Side-chain replacements in a minibinder against 8-oxo-dGTP diphosphatase

The target was 8-oxo-dGTP diphosphatase from Spirochaetota.

Target sequence: MSYSSSPVCRSVAGIALRKARVLVGRRKPGGALGGKWEFPGGKREPGESDEDALIREYDEEFGVAVAVGAFLGESQFVNGDKRYGLAALLVELQAEPAELREHDELRWVDAVGLVALDLAESDRALLPFVLPLLA

Starting binder sequence: MTVFERTFEKGLRELREEGINDVPEEELREILTVYMRGAIRRARRAAGLADEDVDDEFVAATEASLAGLTPEQRYVVADVFVRYLEDLDAALAQ

Folding the sequences together gives this model.
Amino acid sequence: MSYSSSPVCRSVAGIALRKARVLVGRRKPGGALGGKWEFPGGKREPGESDEDALIREYDEEFGVAVAVGAFLGESQFVNGDKRYGLAALLVELQAEPAELREHDELRWVDAVGLVALDLAESDRALLPFVLPLLA
Amino acid sequence: MTVFERTFEKGLRELREEGINDVPEEELREILTVYMRGAIRRARRAAGLADEDVDDEFVAATEASLAGLTPEQRYVVADVFVRYLEDLDAALAQ
């Protein structure tokens, strides 16, 4: 007899650094995360690596290519009967964002500014991994 | 005692006072030491020295220092670190 566990949903967050600042975006109104700030990224699709998901998400959201770097850490959450993971990886923007689709504002924030933002809870859990890089 | 040493000791005291009581002091010192490397990079940048790339070793050390902490304890570390940076910036300003 075989059985499977509940699926693990995995999302990726890109950590783009510019000197001592990091890129964050505010989600458009609507949905569970509307109006919250996050490190831009998105859900990984079946068969994607974390890197491919970030490349796709940044192209889709901002029309920009990225180089993907080191894994920084992961937060995990349970929502209902499903487990969710959010992985943070460094990204380097190859150009300035040309468009916004799911966000209504982008901002480069330092460490103090970052902790003061109304971050989505999963992204707030990434702060310990990100903050030392913003010093 | 230098400003870095004073702010480090203040940060260590705050970690203990804010609920990281079940972690040995030497481990708390290691965590804060990893975080302090970021503050040193900040001071170097302020002095006009060349920017340093994010070091894979530093990234790995950061993750490792947090691996044994609960999510709640990681929030405490983050809060103390921000206060540490603010204290350091204030102390280094004239």

All structures and binding outcomes described here were computed, not measured.

The first trial made the replacement L85V in the binder's fourth helix, and this variant was predicted to engage the target less tightly than the starting design. Leu85 had rested against the target's Ala135. A shorter valine might not reach that far, but the complex could not be modelled reliably, so the cause stayed uncertain. The starting design remained the current lead.

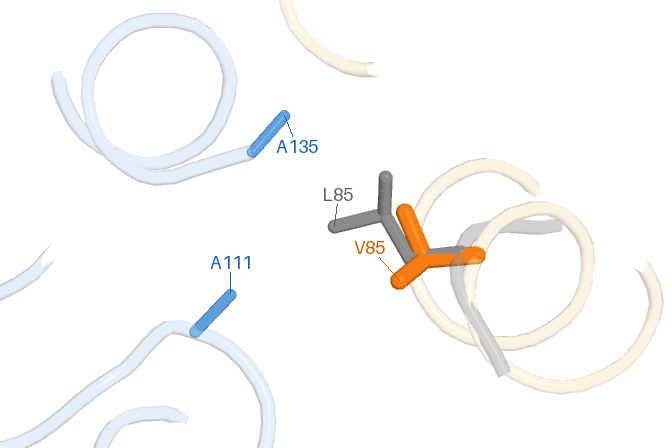
L85V is shown with the old side chain in gray, the new one in orange, and the target's Ala111 and Ala135 in blue. The close-ups each come from a single predicted structure, whose polar contacts are dashed; some don't hold up in repeat predictions, and the text doesn't count them.

Given E63R, in the third helix, binding was expected to improve greatly. Glu63 had only grazed the target's Phe71, Leu72 and Phe129. Arginine lay against Phe71, Leu72 and Gly73 and donated a hydrogen bond to the Phe71 backbone. A charged glutamate cannot donate such a bond, which may explain why it suited this spot less well. This variant became the current lead.

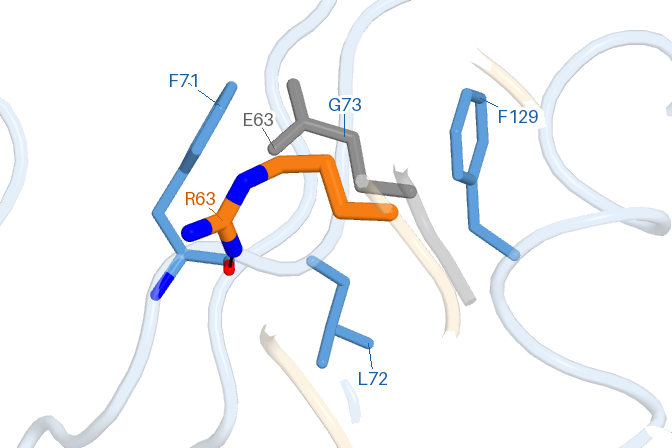
E63R is shown with the target's Phe71, Leu72, Gly73 and Phe129.

With V59I and T62I together in the third helix, the prediction was for better binding. At position 59, valine had touched the target's Ala70 and Leu72, whereas isoleucine touched Leu72 and Leu90. Ile62 kept threonine's contact with the target's Pro132 and added Leu133. More hydrocarbon probably suited this nonpolar patch, though neither replacement could be credited alone. Both were carried forward.

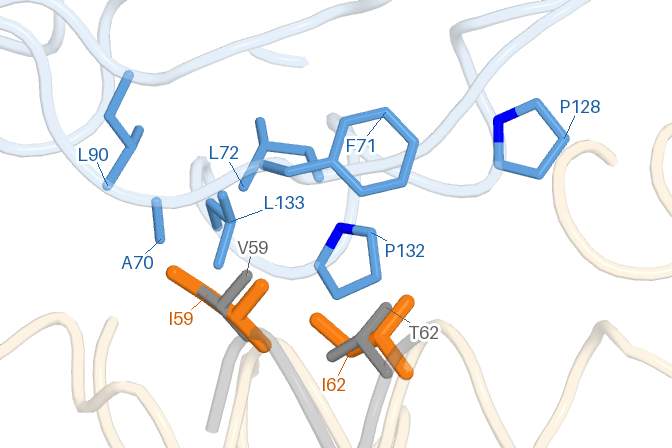
V59I and T62I are shown with target residues including Ala70, Leu72, Leu90, Pro132 and Leu133.

The F81Y variant, altered in the fourth helix, gained predicted affinity. Phe81 had contacted the target's Leu131, Pro132 and Ala135, and tyrosine kept only the first two. Elsewhere, the binder's Arg41 now met Ala135, while its Leu85 left that residue and its Ile59 left the target's Leu90. These shifts did not readily explain the gain. Tyr81 joined the current lead.

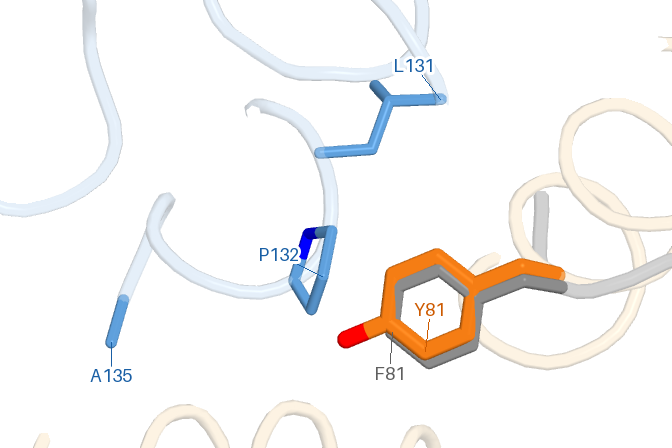
F81Y is shown with the target's Leu131, Pro132 and Ala135.

The binder bearing I62Y was predicted to hold the target far less tightly than the current lead. There, Ile62 sat against the target's Phe129, Pro132 and Leu133; with tyrosine, no dependable bound arrangement emerged. The ring may have been too bulky for the space, and isoleucine stayed.

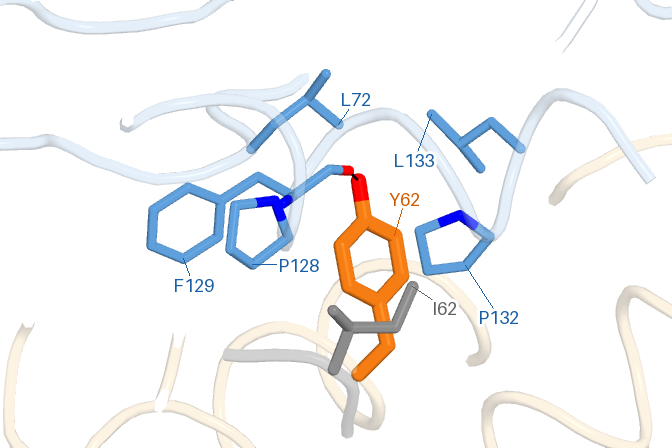
I62Y is shown with the target's Leu72, Pro128, Phe129, Pro132 and Leu133.

Given Y35F, in the second helix, expected binding was essentially unaltered. Tyr35 had hydrogen-bonded to the backbone of the target's Pro128 and leaned on Pro132. Phenylalanine gave up the bond but touched both prolines, suggesting that the ring mattered more than its hydroxyl. The current lead kept tyrosine.

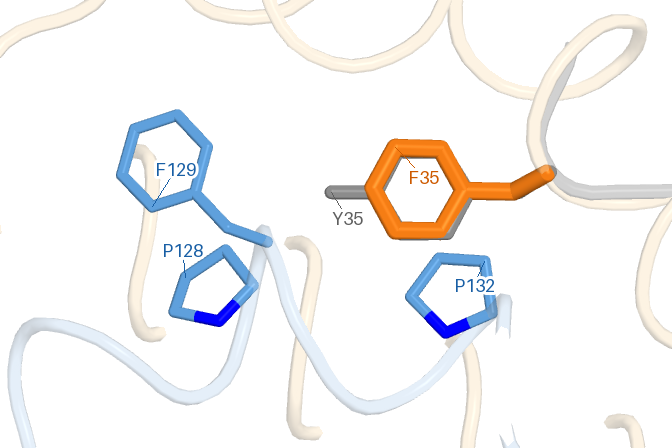
Y35F is shown with the target's Pro128, Phe129 and Pro132.

With R45Q in the second helix and F58V in the third, the prediction was for much worse binding. Arg45 had touched the target's Lys19 and hydrogen-bonded to the Ala135 backbone, whereas glutamine made no lasting contact. Phe58 had covered the target's Pro132 and Leu133, whereas valine only brushed Leu133.

The binder's Ile59 regained the target's Leu90, and its Tyr81 bonded to the backbone of target Leu134, but its Arg41 and Val82 lost target Ala135 and Leu131, respectively. Removing a large ring from a nonpolar surface was a plausible cause, although the two replacements were not separated. Neither was kept.

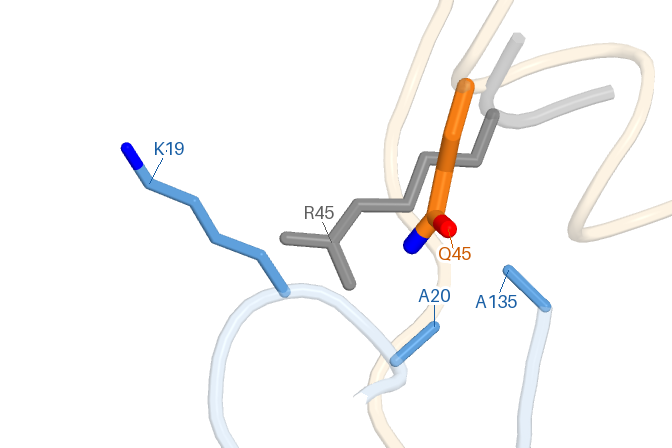
R45Q is shown with the target's Lys19, Ala20 and Ala135.

The variant combining Y35W and R63W lost a great deal of predicted affinity. Trp35 touched the target's Pro128 and Pro132 without tyrosine's hydrogen bond. Trp63 kept the contacts that arginine made in the current lead, with the target's Phe71, Leu72 and Phe129, while the backbone bond moved from Phe71 to Leu72. The binder's Ala78 also came away from Pro128. The added bulk may have disturbed the fit, but so much contact survived that the size of the loss was hard to explain. The pair was set aside.

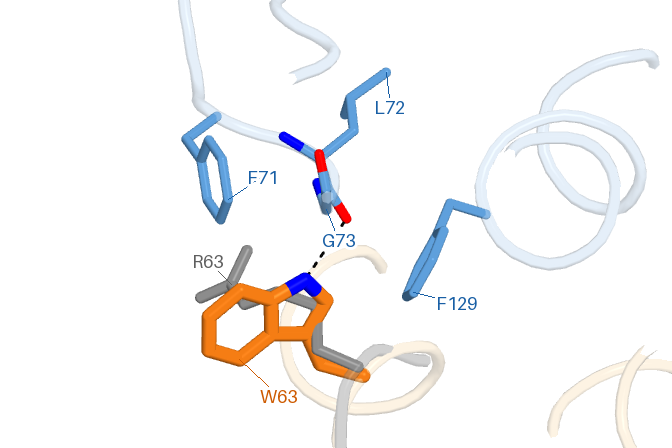
R63W is shown with the target's Phe71, Leu72, Gly73 and Phe129.

The binder bearing G38S, in the second helix, was predicted to engage the target far less tightly. Gly38 had scarcely reached the target's Pro132. Serine pressed against that proline and hydrogen-bonded to its backbone, while the binder's Arg41 lost the target's Ala135. Even a small side chain may have wedged the surfaces apart here, at a cost that a new hydrogen bond did not repay. Glycine stayed.

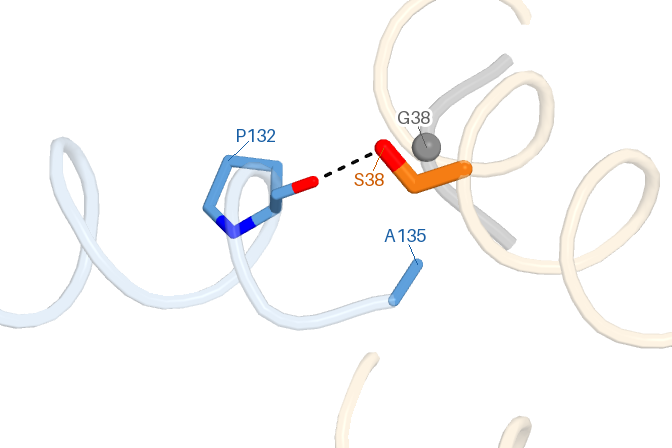
G38S is shown with the target's Pro132 and Ala135.

Given A60E in the third helix and Y75S in the fourth, binding was expected to be about the same. Position 60 made no persistent target contact with either side chain. Tyr75 had lain along the target's Arg124 and Ala125, while serine merely skimmed Pro128. Those tyrosine contacts therefore seemed dispensable, unless the two replacements offset each other. The current lead was unchanged.

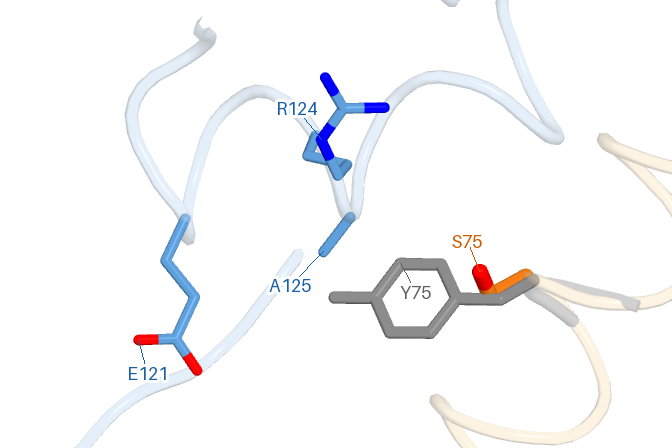
Y75S is shown with the target's Glu121, Arg124 and Ala125.

With I62Q in place, modelled binding was much worse. Of isoleucine's partners on the target, Phe129, Pro132 and Leu133, glutamine retained only the proline. Taken with the threonine and tyrosine variants, this suggested that the site preferred a compact, wholly nonpolar side chain. Ile62 was retained.

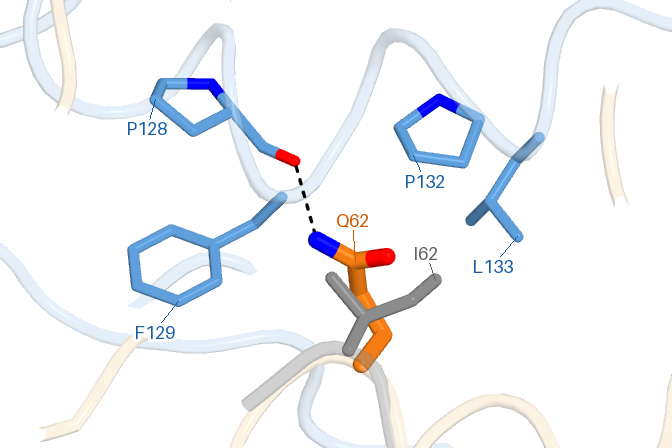
I62Q is shown with the target's Pro128, Phe129, Pro132 and Leu133.

The variant pairing Y35W with Y75H suffered a large loss of predicted affinity. This time Trp35 made no stable contact, giving up the target's Pro128 and Pro132, and His75 kept the target's Ala125 but not Arg124. The binder's Val34 picked up Pro132, while its Tyr81 lost that proline and its Val82 lost the target's Leu131. Since position 75 had apparently tolerated serine, and both variants with Trp35 fared badly, tryptophan was the likelier cause, though it was never tested alone. Neither replacement went forward.

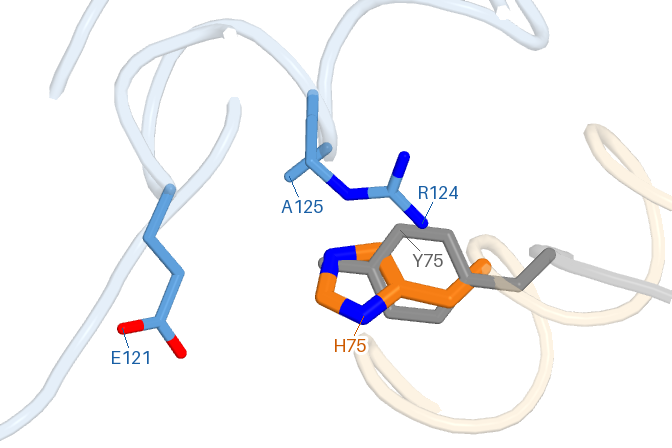
Y75H is shown with the target's Glu121, Arg124 and Ala125.

The binder bearing R45F was predicted to engage the target about as tightly as the current lead. Phenylalanine kept arginine's contact with the target's Lys19 and added Ala20, but lost the bond to the Ala135 backbone. The binder's Arg41 also left Ala135. Either the new packing compensated or those contacts contributed little. Arg45 stayed.

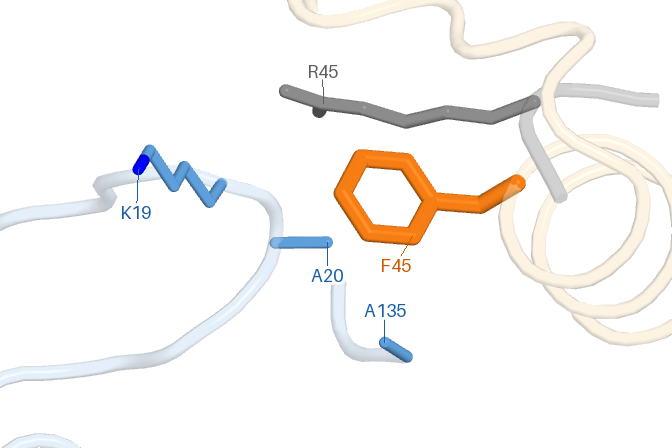
R45F is shown with the target's Lys19, Ala20 and Ala135.

Given Y75F, expected binding was again little changed. Phenylalanine rested on the target's Arg124 and Ala125 just as tyrosine had, so the hydroxyl appeared unimportant. The replacement was not adopted.

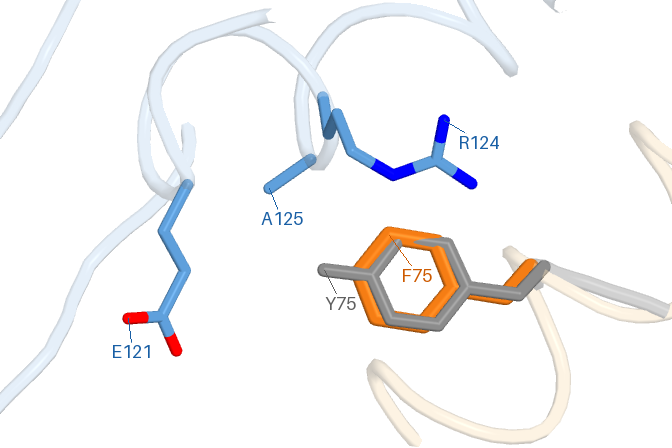
Y75F is shown with the target's Glu121, Arg124 and Ala125.

With R41F in the second helix, the prediction was for far worse binding. Arg41 had touched Ala135, the last residue of the target chain, and phenylalanine found no steady partner. That contact alone did not explain the result, since it had also vanished with R45F at no evident cost. Arginine's charge or flexibility may have mattered, and it was kept.

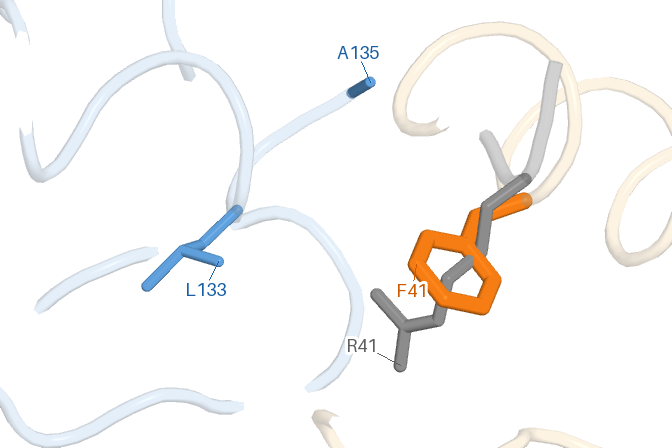
R41F is shown with the target's Leu133 and Ala135.

The R63Q variant roughly kept its predicted affinity. Glutamine no longer packed against the target's Phe71 as arginine had, but it still touched Leu72 and Phe129 and hydrogen-bonded to the backbones of both Phe71 and Leu72. This suggested that a flexible hydrogen-bond donor sufficed here, with no need for a positive charge. The current lead kept arginine.

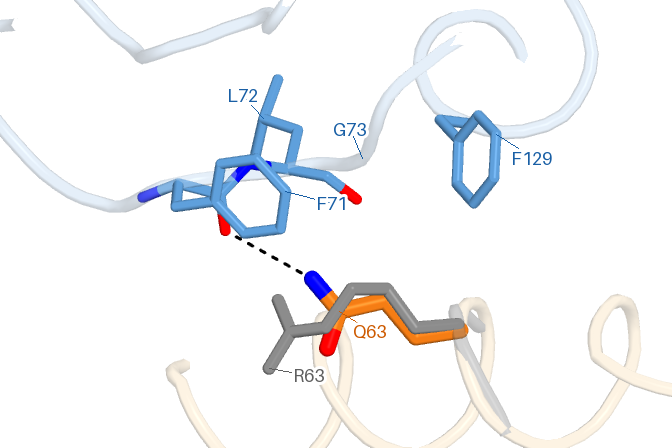
R63Q is shown with the target's Phe71, Leu72, Gly73 and Phe129.

The best design overall was the one from the fourth trial, carrying V59I, I62 in place of threonine, E63R and F81Y. It was predicted to bind far better than the starting design, and its interface was modelled with confidence.

Final binder sequence: MTVFERTFEKGLRELREEGINDVPEEELREILTVYMRGAIRRARRAAGLADEDVDDEFIAAIRASLAGLTPEQRYVVADVYVRYLEDLDAALAQ

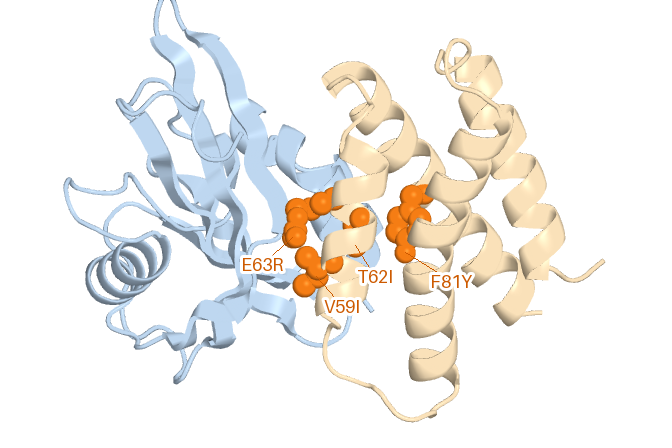
The whole final complex is shown with the target in pale blue, the binder in pale orange, and the side chains that differ from the start as orange spheres.

Taken together, the predictions favored a binder that closely covered the target's nonpolar stretch from Pro128 to Ala135 and the neighboring Phe71 and Leu72. On the binder's third helix, that meant a compact nonpolar Ile62, accompanied by Phe58 and Ile59, whose separate contributions were unresolved. It also meant arginine or glutamine at position 63 to bond with the target's backbone. On the second helix, the predictions favored tyrosine or phenylalanine at 35, glycine at 38 and arginine at 41, and on the fourth, tyrosine at 81 and leucine over valine at 85. Positions 45 and 75 were more forgiving, and each accepted phenylalanine.

The predictions argued against tyrosine or glutamine at 62, glutamate at 63, serine at 38 and phenylalanine at 41. On the weaker evidence of paired replacements, they also discouraged tryptophan at 35 and a small side chain at 58. Around the target's Pro132, they appeared to favor a close nonpolar fit over an extra hydrogen bond.